Mutating a minibinder against a bacterial cupin

The target is a bacterial cupin: MGEIQLPPIVNLKDIEFTLQQQGEHYEAQSAKLGKRLGSRKLGSQLVIVPPGKKAWPYHAHFVNEEMFFILAGQGMIRMHDKEYLLSSGDLISIPPGPEYAHQIVNASQDEDLTYLAISTMEEPDIILYPDYNRISVIAGTPPGGESEGRTLHFTTSLDNHQEDWQGDE

The starting minibinder is: MLKYLQFTERELGKMPKEQVEKMIRNHKNMIKIYEEELRDDKELTEEYRAFARRFIRELKEDIKILERVAKKL

Predicted starting complex, target first:
Amino acid sequence: MGEIQLPPIVNLKDIEFTLQQQGEHYEAQSAKLGKRLGSRKLGSQLVIVPPGKKAWPYHAHFVNEEMFFILAGQGMIRMHDKEYLLSSGDLISIPPGPEYAHQIVNASQDEDLTYLAISTMEEPDIILYPDYNRISVIAGTPPGGESEGRTLHFTTSLDNHQEDWQGDE
Amino acid sequence: MLKYLQFTERELGKMPKEQVEKMIRNHKNMIKIYEEELRDDKELTEEYRAFARRFIRELKEDIKILERVAKKL
Repeated sequence: MGEIQLPPIVNLKDIEFTLQQQGEHYEAQSAKLGKRLGSRKLGSQLVIVPPGKKAWPYHAHFVNEEMFFILAGQGMIRMHDKEYLLSSGDLISIPPGPEYAHQIVNASQDEDLTYLAISTMEEPDIILYPDYNRISVIAGTPPGGESEGRTLHFTTSLDNHQEDWQGDE
Repeated sequence: MLKYLQFTERELGKMPKEQVEKMIRNHKNMIKIYEEELRDDKELTEEYRAFARRFIRELKEDIKILERVAKKL
């Protein structure tokens, strides 16, 4: 009765999903694959978005790069004032930078959207949320990484800009 | 030419009818998504709201073209 060393190989049909949900418009099942696969510089997760939902808000990473591969269904990606149809087999590249804000939406009435999300796992990172005029800073662990080791996760409105310090107030 | 998907009517006329009908259903569902979001989400910026209203208008324009093409197929 020894511990079995699993190969760094997983079939997507064999993974366990976690439900993520916020409000009425954000819903997905996702499975983070990096720990199971032993990856160190890349994160990966499988995402299933039900009809009419989205998994994350429109956002950009300043540091990390993302790629998405559409496995099944149809959706839409909103990116830099344009909207693109997504279908099975599409590969999408999202470089770092505020100009590469993006959001994937399942626009189908009756089919799930399934995609693989791959990213670099750099920290610290800055995440811009243009639809809400918000910004997040994450350090200690990368975005989507473990809460253990996280040294900063701070989100605020860009409307809250302050001077670096006050002189006479 | 469609505003969202940038197909011309000529290109659409060469597609299977079912594909054009699916485009119509998906355009309608996108309109619903954005209309519900505009109604429900109070924290969205006015810049986003302007984008969403414009996109809804464009989707409605596309639907008129798609429905016309679908009738011919």

Every effect on binding described here comes from scoring computed structures, not from an experiment.

Trial 1. What happens with histidine in place of Tyr4, in the binder's N-terminal loop? Prediction: The mutation is expected to hurt. Tyrosine lies against target Met76 and Glu83, whereas the histidine variant cannot be placed reliably on the target. The smaller, more polar ring may cover this patch less well. The starting design remains the baseline.

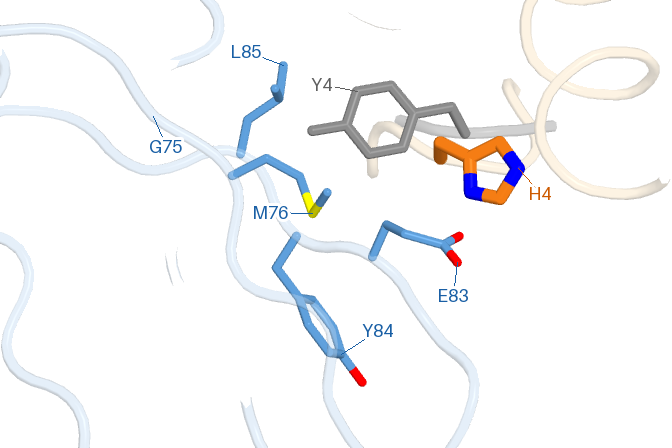
Histidine in place of Tyr4 near target Met76 and Glu83, with the old side chain gray, the new one orange and target residues blue. Throughout, dashed lines are the polar contacts of just the one model drawn; the discussion ignores those that don't recur across predictions.

Trial 2. How does glutamine in place of Asn29, in the binder's second helix, compare? Prediction: It is superior by the score and becomes the baseline. Asparagine hydrogen-bonds to the backbone of target Ala107 and Ser108 and rests on Gln109. Glutamine keeps the Ser108 bond and touches Gly52, Ala107 and Gln109. Its extra methylene probably lets it cover more of this target loop while still offering an amide.

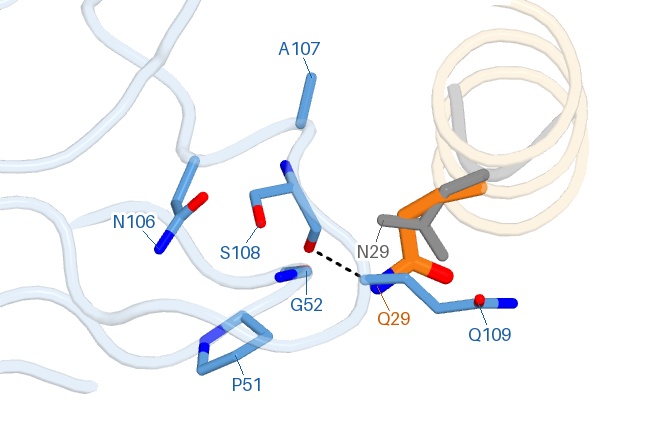
Glutamine in place of Asn29, with target Gly52, Ala107, Ser108 and Gln109.

Trial 3. What about aspartate in place of Glu43, in the loop after the binder's second helix? Prediction: The effect is negligible, and the baseline stands. Both acids rest against target Tyr132 and form a salt bridge with Arg134, so either length seems to serve. Small gains elsewhere, including a hydrogen bond from the binder's Arg25 backbone to target Gln109, bring no net advantage.

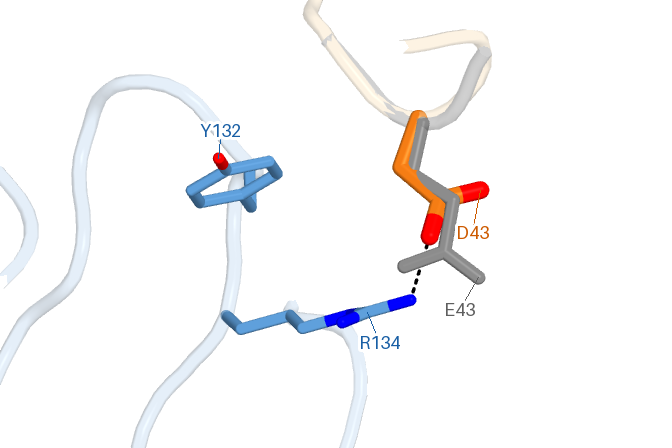
Aspartate in place of Glu43, with target Tyr132 and Arg134.

Trial 4. How does the design fare with lysine in place of Asn26, in the second helix? Prediction: The calculation strongly disfavors it, so it is dropped. Asparagine hydrogen-bonds to target Gln74, while the lysine variant has no dependable bound arrangement. A long, charged side chain may fit poorly where a compact, neutral amide sits.

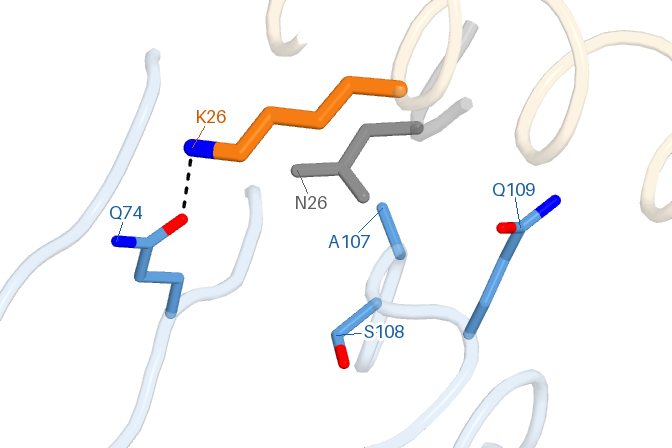
Lysine in place of Asn26, with target Gln74, Ala107 and Gln109.

Trial 5. What follows from combining alanine in place of Glu37, asparagine in place of Asp41 and serine in place of Thr45? Prediction: The effect is strongly negative, and none is kept. In the baseline, Glu37 at the far end of the second helix forms a salt bridge with target Lys54. In the following loop, Asp41 hydrogen-bonds to target Tyr132, and Thr45 touches Tyr132 and Asn133 while pairing its backbone with that of Asp131. The variant's placement is uncertain. Losing two charges and a methyl group could loosen this region, but the blame cannot be divided.

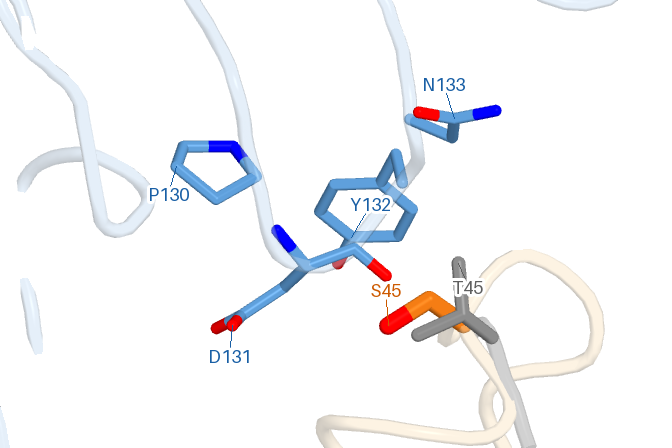
Serine in place of Thr45 near target Asp131, Tyr132 and Asn133, with the variant laid onto the baseline's pose.

Trial 6. What does leucine in place of Tyr34 do in the second helix? Prediction: It is inferior by the score and is discarded. Tyrosine only grazes target Met76 and Arg78, and leucine makes no lasting contact. So small a change in contacts hardly explains the result, though the ring may also support the binder's own fold.

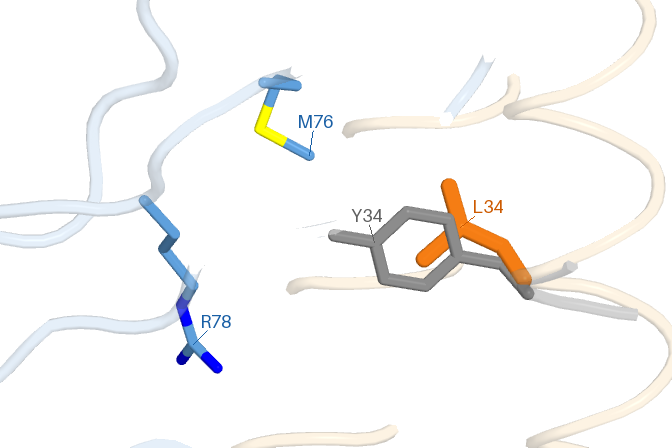
Leucine in place of Tyr34, with target Met76 and Arg78.

Trial 7. Suppose the second helix takes aspartate in place of Asn26, isoleucine in place of Glu37 and phenylalanine in place of Asp40. What results? Prediction: The set is expected to hurt badly, and the baseline is unchanged. The original residues make polar links to target Gln74, Lys54 and His25, respectively, and the variant finds no convincing position. Aspartate lacks the amide's hydrogen-bond donor, and the two hydrophobic side chains can form neither salt bridges nor hydrogen bonds. Any of these changes could contribute.

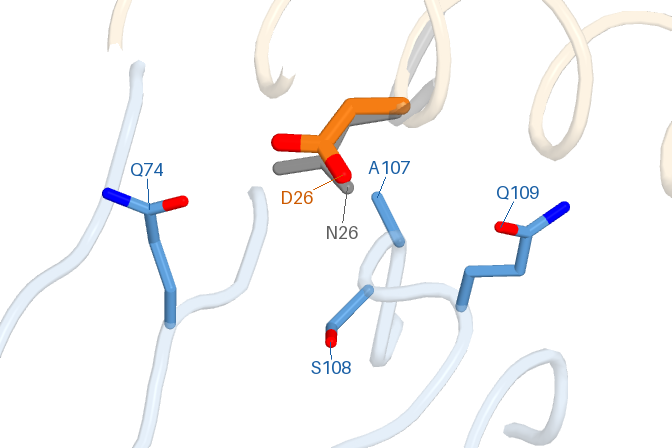
Aspartate in place of Asn26 near target Gln74 and Gln109, with the variant laid onto the baseline's pose.

Trial 8. How does histidine in place of Asp40 perform on its own? Prediction: The calculation disfavors it, and aspartate stays. Aspartate touches and hydrogen-bonds to target His25, while histidine makes no persistent contact. The binder's Gln29 also loses its bond to the target's Ser108 backbone. A short carboxylate appears to partner His25 better than a second imidazole does.

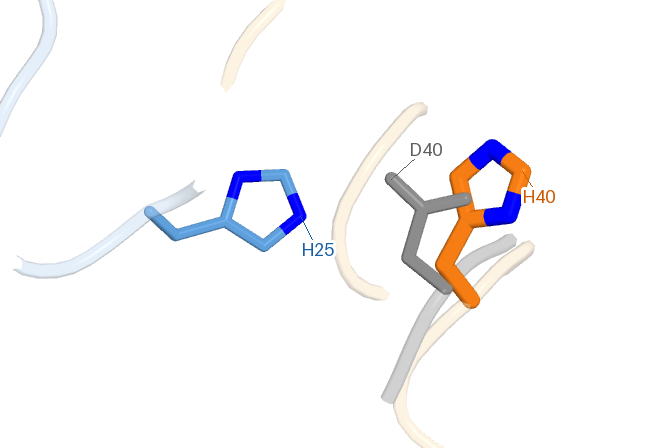
Histidine in place of Asp40, with target His25.

Trial 9. What is the effect of glutamine in place of Leu44, in the loop between the second and third helices? Prediction: It is positive, and this design becomes the baseline. Leucine simply lies against target Tyr132, whereas glutamine does so and adds a hydrogen bond. A polar side chain may suit this tyrosine's surroundings better. The gain comes even though the binder's Tyr48 leaves target Arg78 and its Glu58 approaches the like-charged target Glu83.

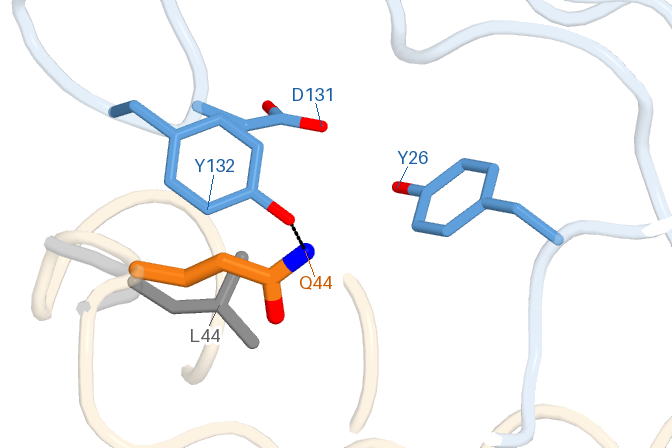
Glutamine in place of Leu44, with target Asp131 and Tyr132.

Trial 10. What comes of alanine in place of Asn26, asparagine in place of Gln29 and, in the third helix, lysine in place of Ala50? Prediction: The trio is far inferior by the score and is set aside. Asn26 hydrogen-bonds to target Gln74 and the Gln109 backbone, whereas alanine only brushes Gln74, Leu85 and Ala107. Asn29 bonds to the target's Ala107 backbone, and position 50 has no stable contact in either form. The binder's Lys22 also loses a salt bridge with target Glu111. Removing the amide at 26 is a plausible cause, but this trial does not isolate it.

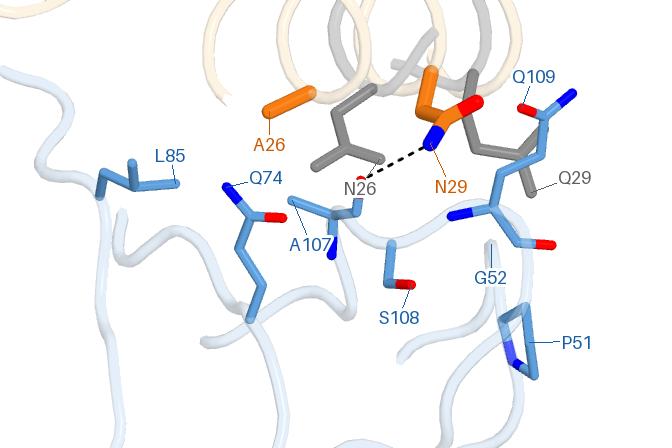
Alanine in place of Asn26 and asparagine in place of Gln29, with target Gln74, Leu85, Ala107 and Gln109.

Trial 11. How does histidine in place of Tyr4 fare on the present baseline? Prediction: The effect is strongly negative, so tyrosine stays. Histidine hydrogen-bonds to target Glu83 but gives up tyrosine's packing against Met76 and Glu83. In this setting, one polar bond apparently cannot make up for the larger ring.

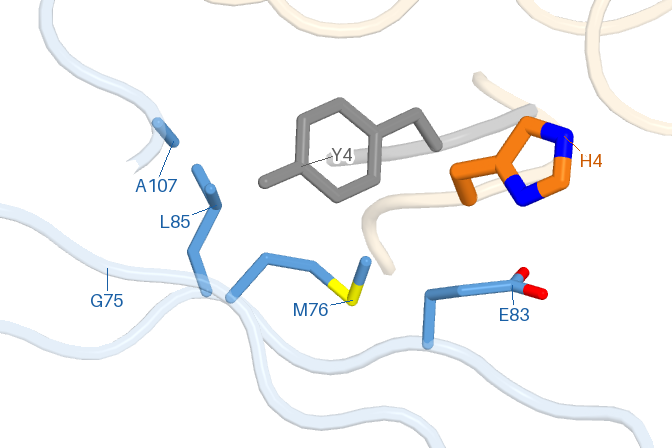
Histidine in place of Tyr4, with target Met76, Glu83 and Leu85.

Trial 12. What changes with threonine in place of Gln44? Prediction: The two are about level by the score, and glutamine is retained. Threonine still touches target Tyr132 but makes no hydrogen bond to it. That bond therefore seems dispensable, and the advantage over leucine may come from polarity more generally.

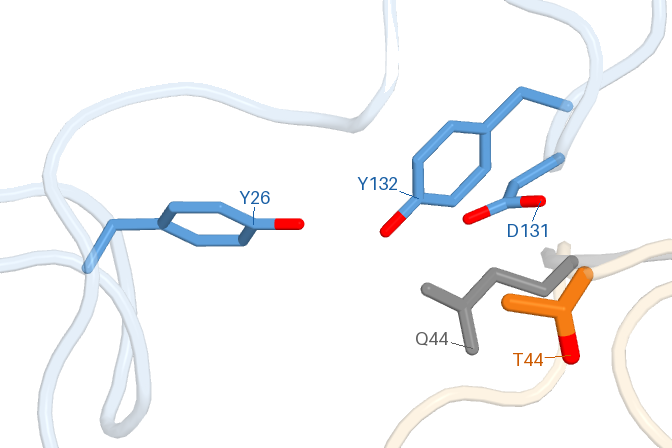
Threonine in place of Gln44, with target Asp131 and Tyr132.

Trial 13. What does alanine in place of Leu5 do in the N-terminal loop? Prediction: It is expected to help, and it joins the baseline. Leucine presses against target Leu85, which alanine scarcely reaches, but the binder's Tyr4 now settles against that residue. Trimming one side chain may give its neighbor room to fit better.

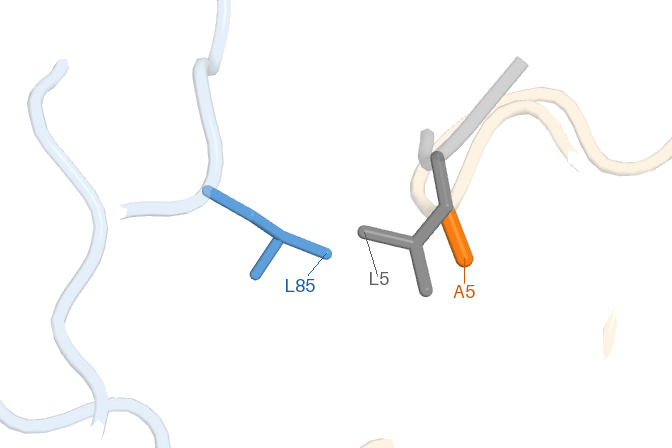
Alanine in place of Leu5, with target Leu85.

Trial 14. What happens with histidine in place of Tyr4, together with methionine in place of Phe51 and tyrosine in place of Leu59 in the third helix? Prediction: The calculation favors the combination, making it the baseline. The binder shifts on the target. His4 gives up target Met76 and Leu85, lying against Lys82 and Glu83 and bonding to the Glu83 backbone. Met51 keeps phenylalanine's contact with target Arg78 but not with Glu83. Where Leu59 had no regular partner, Tyr59 covers target Met76 and Glu83 and hydrogen-bonds to the latter. The binder's Ala5 backbone pairs with that of target Glu83, and its Gln6 bonds to the Leu85 backbone, although Asn26 loses its bond to target Gln74. Tyr59 may take over Tyr4's former job, which would explain why histidine is now tolerated, but no single mutation can be credited.

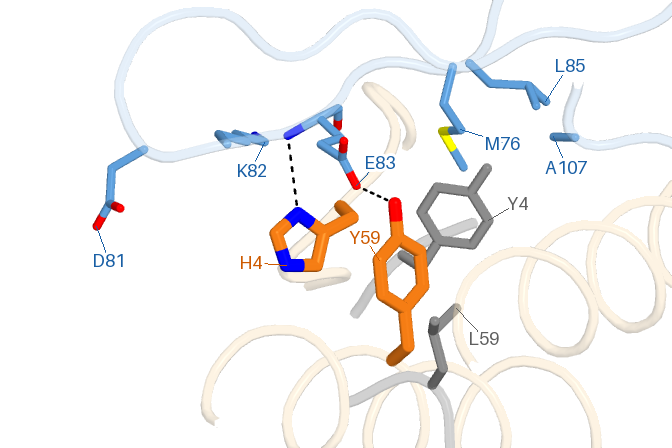
Histidine in place of Tyr4 and tyrosine in place of Leu59, with target Met76, Lys82 and Glu83.

Trial 15. What about asparagine in place of Gln29, leucine in place of Gln44 and methionine in place of Phe55? Prediction: Together they are expected to hurt, and the baseline holds. Asn29 bonds to the target's Ala107 and Ser108 backbone but packs only against Gln109, covering less of the loop than glutamine. Leu44 touches target Asp131 as well as Tyr132. In the third helix, Phe55 spans target Arg78, Asp81 and Glu83, while methionine reaches only Asp81. Two of the mutations undo earlier gains, so the cost of losing the ring is uncertain.

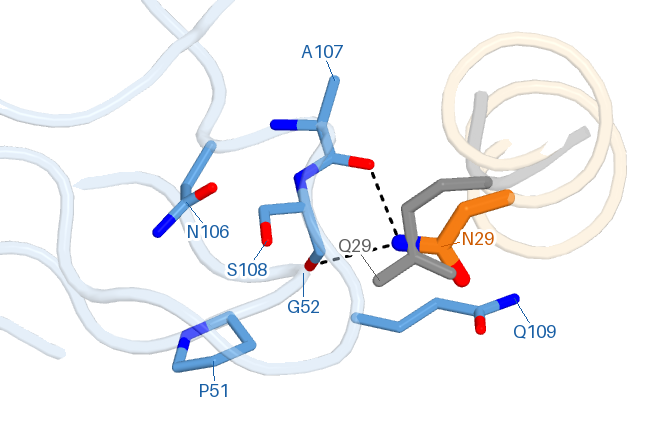
Asparagine in place of Gln29, with target Ala107, Ser108 and Gln109.

The best design overall comes from trial 14 and carries His4, Ala5, Gln29, Gln44, Met51 and Tyr59. It is far superior to the start by the score, and its interface is modelled with confidence.

Its sequence is: MLKHAQFTERELGKMPKEQVEKMIRNHKQMIKIYEEELRDDKEQTEEYRAMARRFIREYKEDIKILERVAKKL

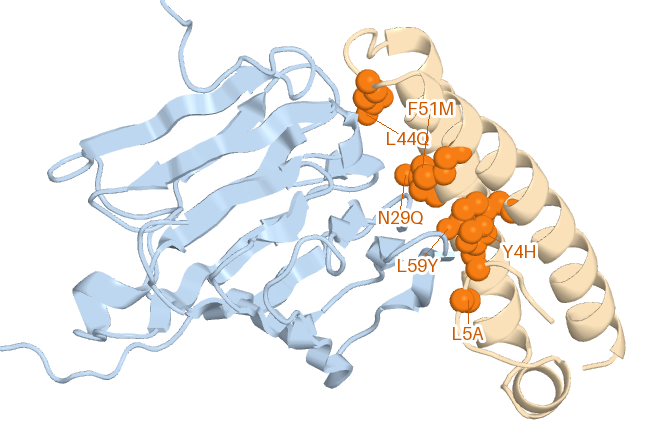
The final complex, with the target pale blue, the binder pale orange and side chains that differ from the start as orange spheres.

Against this target, the predictions favor neutral amides at binder positions 26 and 29, facing target Gln74 and the loop from Ala107 to Gln109, with the longer glutamine at 29. They favor aspartate at 40 for target His25 and keeping Glu37 opposite Lys54, though Glu37 is changed only in combinations. Around target Tyr132, the preferred binder loop retains Asp41 and Thr45, also untested singly, with either acid at 43 and a polar residue at 44.

Along the target strand containing Glu83, the predictions favor a small residue at binder position 5 and aromatic cover for target Met76 and Glu83, from Tyr4 or, in the shifted arrangement, Tyr59, with Tyr34 and Phe55 nearby. They argue against lysine at 26, leucine at 34, histidine at 40, histidine at 4 without accompanying changes, and removing several polar contacts at once.